# Side-chain changes in a minibinder against a Flavobacteriaceae four-helix bundle protein

The target is a four-helix bundle protein from Flavobacteriaceae.

Target sequence: MERNALNSLGIYRKSLALRDLSEAVAYYFSHNRDILSLNNYCSFRDDVSQSLLTDAMLITKEIEHAVLSNSHPVRMKSLAFINIMTRNILAYCNGLERDGVKEKEYLNLLRKEIKTFRTSFKKWRKSFKNGNG

Starting binder sequence: MDYRELLFYLPPGWELPEEDDEDEEEKEEIKIFKKFQKEAEKADKSEIPELVKKLNEDFDEFYEALAQ

Predicted structure:
Amino acid sequence: MERNALNSLGIYRKSLALRDLSEAVAYYFSHNRDILSLNNYCSFRDDVSQSLLTDAMLITKEIEHAVLSNSHPVRMKSLAFINIMTRNILAYCNGLERDGVKEKEYLNLLRKEIKTFRTSFKKWRKSFKNGNG
Amino acid sequence: MDYRELLFYLPPGWELPEEDDEDEEEKEEIKIFKKFQKEAEKADKSEIPELVKKLNEDFDEFYEALAQ
């Protein structure tokens, strides 16, 4: 698969936008800690921020894997992981909000981006079920 | 290393948000993932790679059966 063909795919472009926003949000909540507190380890928000960025990057990779696969079961498995990872990101937003982060508007931007992505993703997933692989 | 061995793990006690228009395959996907999540919550971190491998195998079995 040529890189140009992948970059022309609408769902792939949306996944890059989702990843860029997720990265900005993840770094923002990581940077809200007191950096001057040496050896201070806030594992909860750090862990959630790392998971957020990791899942967003994996979504992009799973799209690539689904596009390049010649096997229908393998493609459907990649779509299952995308479904799960996008729902995980919503769970991370809910968890950060429950933990008391101040910048809820950034979480709401991410929620909106995820909903937009999932609308396109469901249409794209349906195309594989109809045999348009 | 397969990047799918990276963490699909939710923190303990967190739930996946409900989705309004799940079809039957999506419902089964979530059921398979929730089984993994319950096991991962009890597991030591050193056990997580094996649980991820089992998750992949459960998905492989499910979609292979559908493709028949």

All structures and shifts in binding described here come from computation, not from experiment.

## Helix 3 and the contacts around helix 1

Step 1 changes Y to H at position 63, in binder helix 3, where the tyrosine lies against target P73, M76, K77 and A80. The variant is expected to be a much stronger binder and becomes the incumbent. H63 keeps only M76 and K77, while binder Y3, F8 and E19 gain contacts elsewhere. The smaller ring may let the whole binder seat more comfortably.

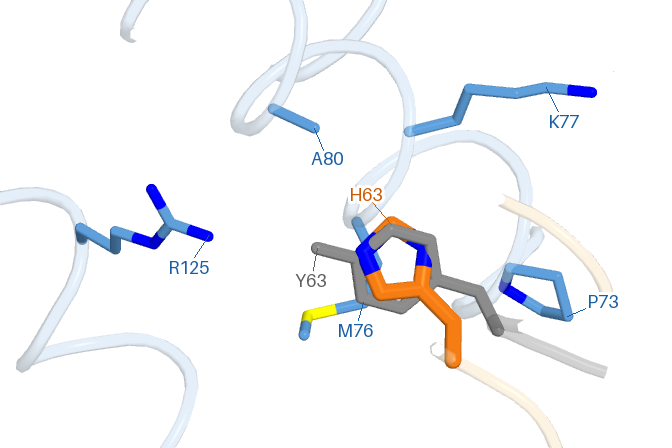
Y to H at position 63 near target P73, M76, K77 and A80, with the old side chain gray, the new one orange and target residues blue. The close-ups each come from a single predicted structure, whose polar contacts are dashed; the text goes by what most predictions agree on, which may be fewer bonds.

Step 2 combines R to H at position 4, W to H at 14 and L to A at 66. In helix 1, R4 pairs with target E62 and touches S78 and F81; the loop's W14 covers target F44, V48, A91, Y92, G95 and R98; L66 only grazes target M76. Predicted binding is far worse. H4 and A66 have no lasting contacts, and H14 reaches just F44 and the A91 backbone. Losing both a salt bridge and a broad hydrophobic contact is a plausible cause.

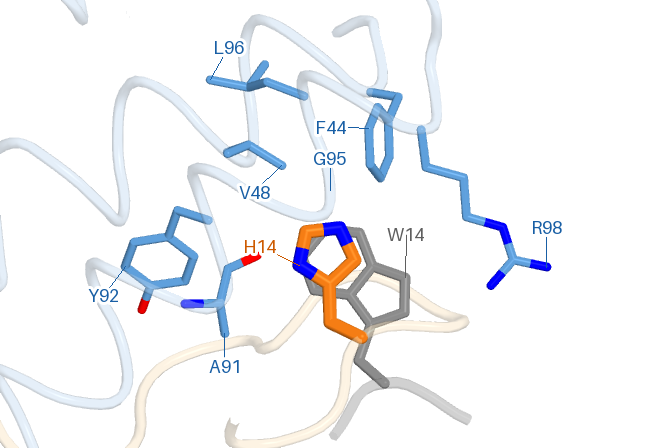
W to H at position 14, with target F44, V48, A91, Y92 and G95.

Step 3 brings Y to N at position 9, N to E at 56 and A to E at 67. Of the old residues only N56 engages the target, at K77 and F81. The design is superior by the score, and all three changes carry forward. N9 brushes target S51 and Y92, E56 still rests on K77 and F81, and E67 hydrogen-bonds to target H72. That added bond may help, as may negative charge near K77, but no change is isolated.

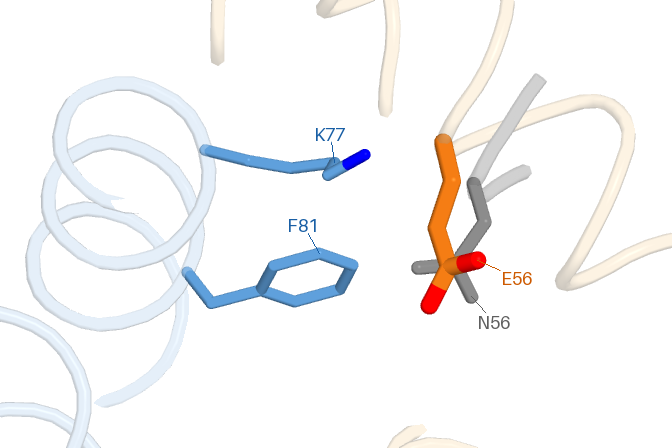
N to E at position 56, beside target K77 and F81.

Step 4 makes R to N at position 4, E to F at 22 and E to Q at 56. R4 and E22 form salt bridges with target E62 and R87 respectively, and E56 lies on K77 and F81. A weaker binder is expected, so the incumbent stays. The pose shifts: N4 disengages, F22 lies across target R87, L90 and R118, and Q56 keeps only K77. The new aromatic packing apparently cannot offset the combined losses.

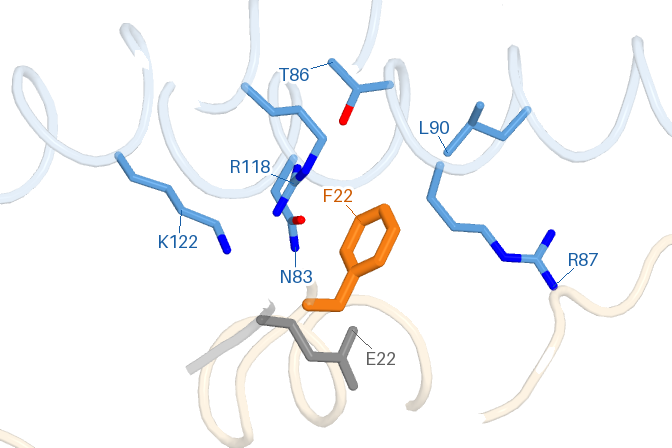
E to F at position 22, near target R87, L90 and R118.

Step 5 changes H to E at position 63, where the histidine now touches only target M76. The variant is inferior by the score. E63 keeps M76 and adds a hydrogen bond to target H72, so the contacts do not explain the decline. A carboxylate may suit the methionine's surface less well than a small ring does.

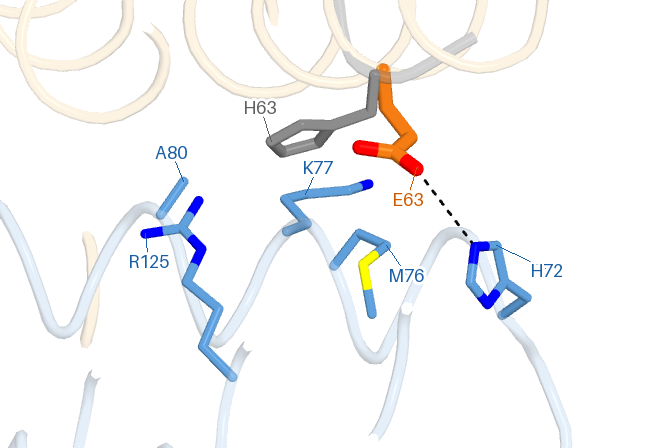
H to E at position 63, near target H72 and M76.

## The loop and its flanking helices

Step 6 introduces L to V at position 10, L to F at 16 and F to M at 59. L10 sits on target A91 and Y92, L16 on R87 and N88, and F59 in helix 3 spans K77, A80, F81 and I84. The design is predicted to bind worse. F16 keeps the leucine's partners, but V10 loses A91 and a backbone hydrogen bond to Y92, and M59 retains only A80. Thinner hydrophobic packing at these two sites is the likely cost.

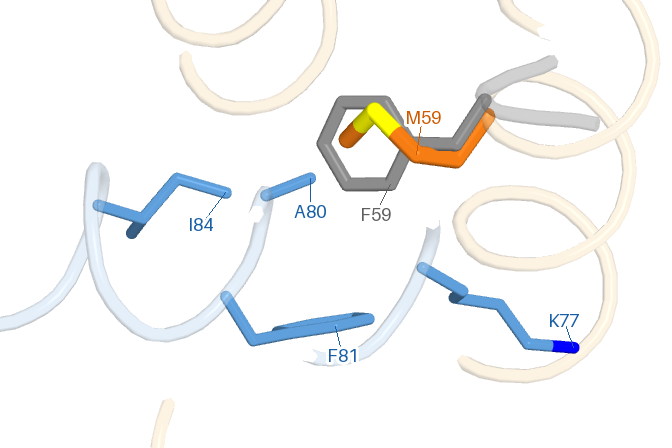
F to M at position 59, with target K77, A80, F81 and I84.

Step 7 changes D to E at position 20, Q to K at 37 and D to A at 58, in the loop, helix 2 and helix 3 respectively. None of the old residues holds a contact with the target. The result is expected to be a stronger binder and takes over as the incumbent. The new residues make no steady contacts either, though the backbone of binder L7 gains a hydrogen bond to target N88. The effect may be indirect, since alanine favors a helix more than aspartate does.

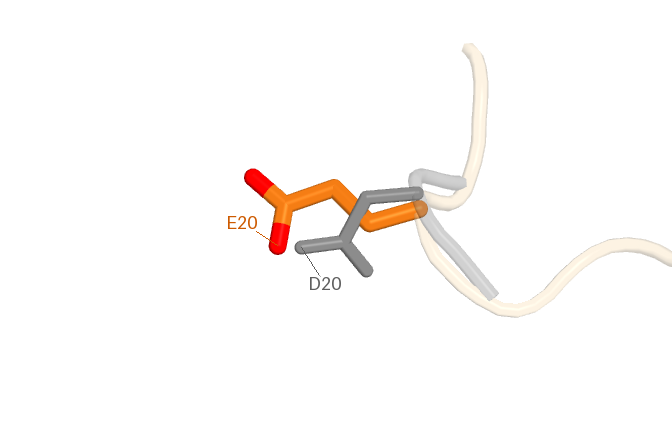
D to E at position 20, with no target residue close enough to be drawn.

Step 8 changes E to R at position 26, in helix 2. The glutamate forms a salt bridge with target R118 and meets N83 through packing and a backbone hydrogen bond. Binding is predicted to worsen. R26 loses these contacts and sits near target R125, while binder L7 and L10 lose backbone hydrogen bonds. Repulsion from this basic patch is the probable reason.

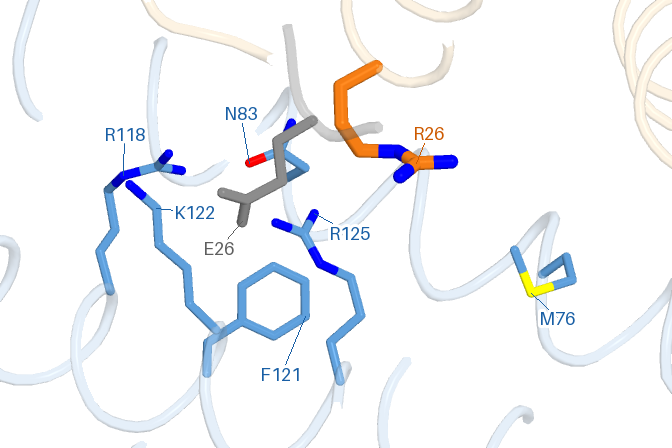
E to R at position 26, among target N83, R118, K122 and R125.

Step 9 combines L to D at position 16, E to Y at 22 and E to S at 26. L16 rests on target R87 and N88, while E22 and E26 pair with R87 and R118 respectively. By the score, this design is inferior. D16 hardly reaches the target, Y22 lies on R87 and R118, and S26 hydrogen-bonds to N83 and R125. These contacts seem a poor exchange for the salt bridges and leucine packing.

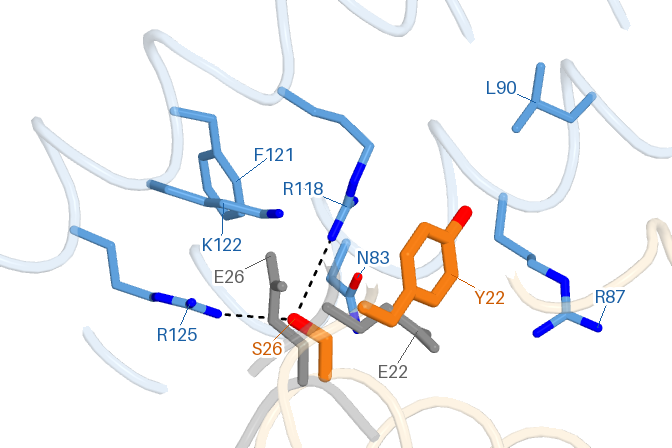
E to S at position 26 and E to Y at 22, near target N83, R87, R118 and R125.

Step 10 changes N to D at position 9, which lightly touches target S51 and Y92. Predicted binding is about the same, and N9 is retained. D9 only skims Y92, suggesting that this peripheral site is indifferent to the added charge.

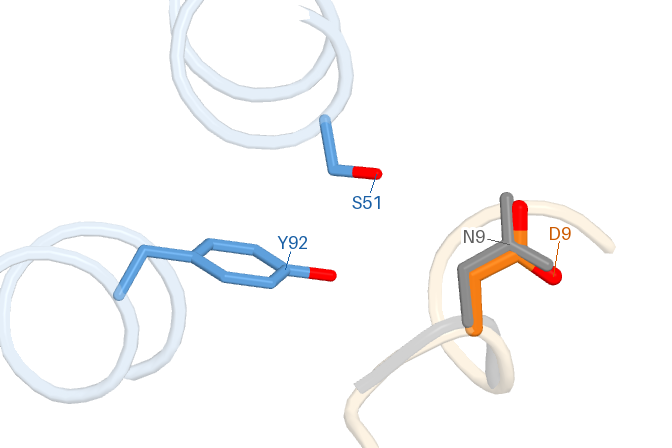
N to D at position 9, near target S51 and Y92.

Step 11 makes L to F at position 7, W to Y at 14 and H to Y at 63. L7 contacts target F81, M85 and N88, W14 covers the patch around F44 and Y92, and H63 touches M76. The variant is expected to be a weaker binder. F7 adds target L58 but loses the backbone bond to N88, Y14 keeps the tryptophan's partners, and Y63 adds a bond to the M76 backbone. Undoing step 1 could account for the decline, so the other two changes cannot be judged.

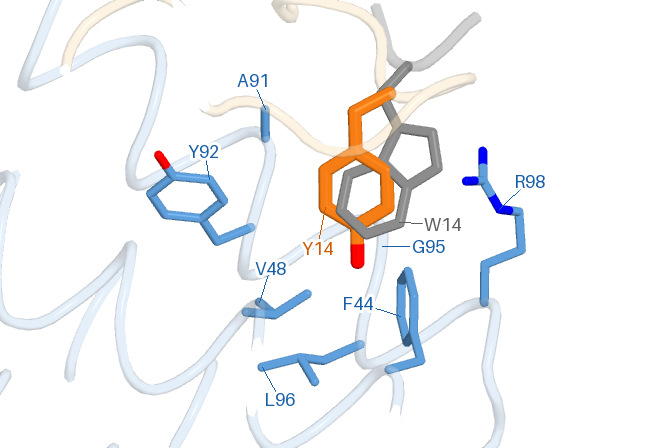
W to Y at position 14, with target F44, V48, A91, Y92 and G95.

Step 12 brings L to P at position 16, D to E at 21 and E to D at 25. L16 lies on target R87 and N88, D21 binds R118 and K122, and E25 bridges R125 and K129. The prediction is for worse binding. P16 keeps only R87, E21 scarcely meets K122, and D25 pairs with K129 alone. Charge is conserved, so side-chain reach may matter, though proline could also distort the loop.

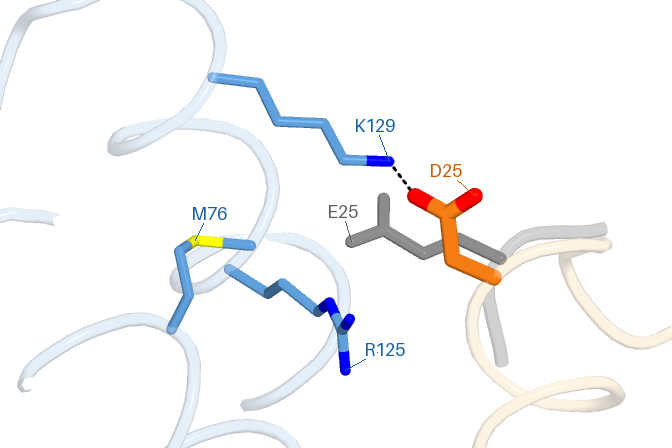
E to D at position 25, near target R125 and K129.

## Helix 1 and the polar contacts

Step 13 changes R to Y at position 4, E to T at 22 and D to H at 60. The old residues form salt bridges with target E62, R87 and K77, in that order. The design is level with the incumbent by the score and is not kept. Y4 packs against target L58 and hydrogen-bonds to E62, T22 hydrogen-bonds to R87, and H60 touches P73. Binder E26 and E56 take up salt bridges with R87 and K77, which may compensate.

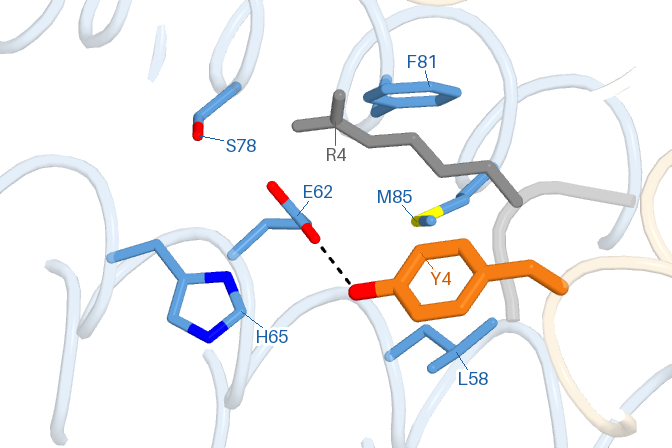
R to Y at position 4, near target L58, E62 and F81.

Step 14 changes E to K at position 26, whose glutamate engages target N83 and R118. A much weaker binder is expected. K26 lies against target R125, and binder D21 loses its bonds to R118 and K122. As with arginine, a positive charge here appears to conflict with the target's own.

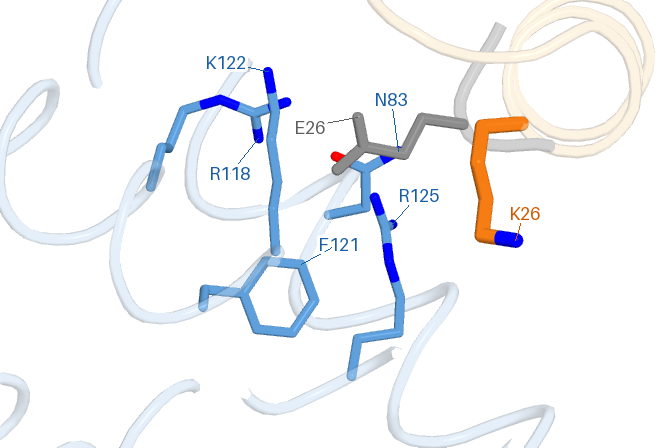
E to K at position 26, among target N83, R118, K122 and R125.

Step 15 changes Y to W at position 3, where the ring rests on target L58, K61 and E62. Predicted binding is essentially unchanged, and the tyrosine stays. W3 covers L58 and K61 and hydrogen-bonds to E62, so either aromatic seems adequate.

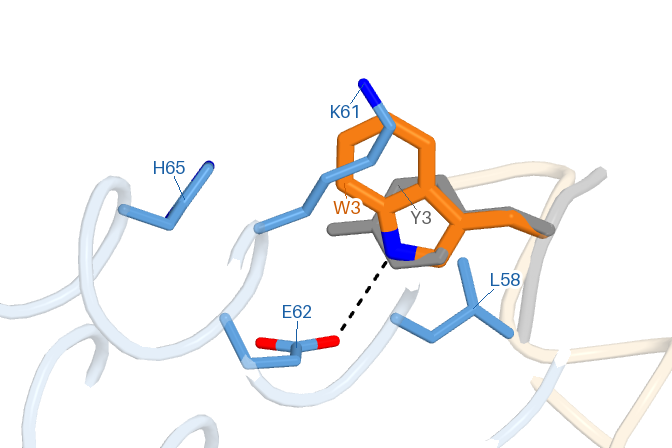
Y to W at position 3, beside target L58, K61 and E62.

Step 16 changes E to N at position 29, in helix 2. The glutamate touches target A80, hydrogen-bonds to N83 and pairs with R125. The score shows little difference, and the incumbent stands. N29 keeps only A80, but binder D23 forms a salt bridge with R125, perhaps covering the loss.

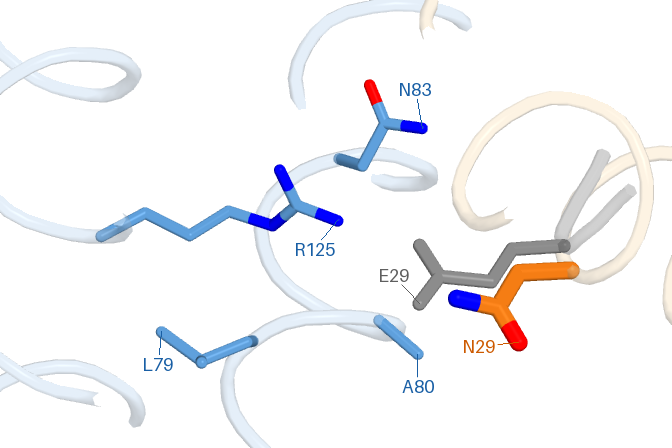
E to N at position 29, near target A80, N83 and R125.

Step 17 combines R to Y at position 4, P to E at 17 and L to Q at 66. R4 contacts target E62 and F81, P17 lies on L90 and A91 with a backbone bond to R87, and L66 has no stable partner. The variant is predicted to bind about as well and is not adopted. Y4 hydrogen-bonds to E62 and keeps F81, E17 trades packing for bonds to target N94 and R98, and Q66 stays free. The exchanges may roughly balance.

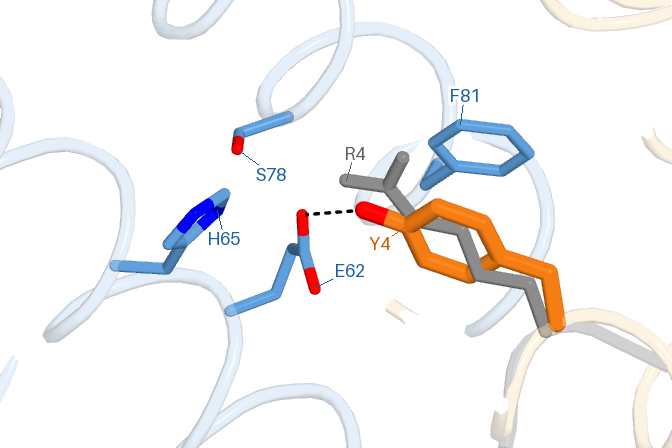
R to Y at position 4, beside target E62 and F81.

## The interface as a whole

The best design is the one from step 7, which is predicted to bind far better than the start. It carries H63 from step 1, N9, E56 and E67 from step 3, and E20, K37 and A58 from step 7.

Final binder sequence: MDYRELLFNLPPGWELPEEEDEDEEEKEEIKIFKKFKKEAEKADKSEIPELVKKLEEAFDEFHEALEQ

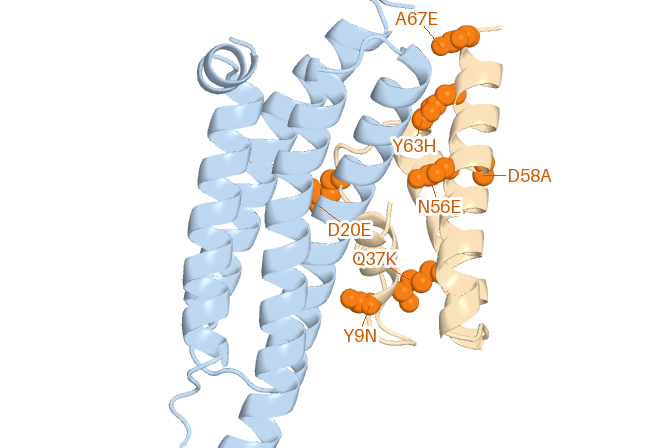
The final complex, with the target pale blue, the binder pale orange and side chains that differ from the start as orange spheres.

The predictions favor broad hydrophobic packing on two parts of the target. Binder L7, F33 and F59 cover the surface around F81, I84 and M85, while L10 and W14 cover the one around F44, A91 and Y92, with L16 on R87 and N88. Designs that replace L7, L10, W14, L16 or F59 all fare worse, though always with other changes present.

The target's basic stretch of R87, R118, K122, R125 and K129 favors acidic partners, here binder D21, E22, E25 and E26. Arginine and lysine at position 26 are the clearest things to avoid. Some salt bridges appear dispensable when another acid can take over, as at position 29.

Near target M76, the predictions prefer histidine at binder position 63 to tyrosine or glutamate. Near target E62, they accept tyrosine or tryptophan at position 3, and at position 4 they appear to favor a side chain large enough to reach that glutamate, such as arginine or tyrosine.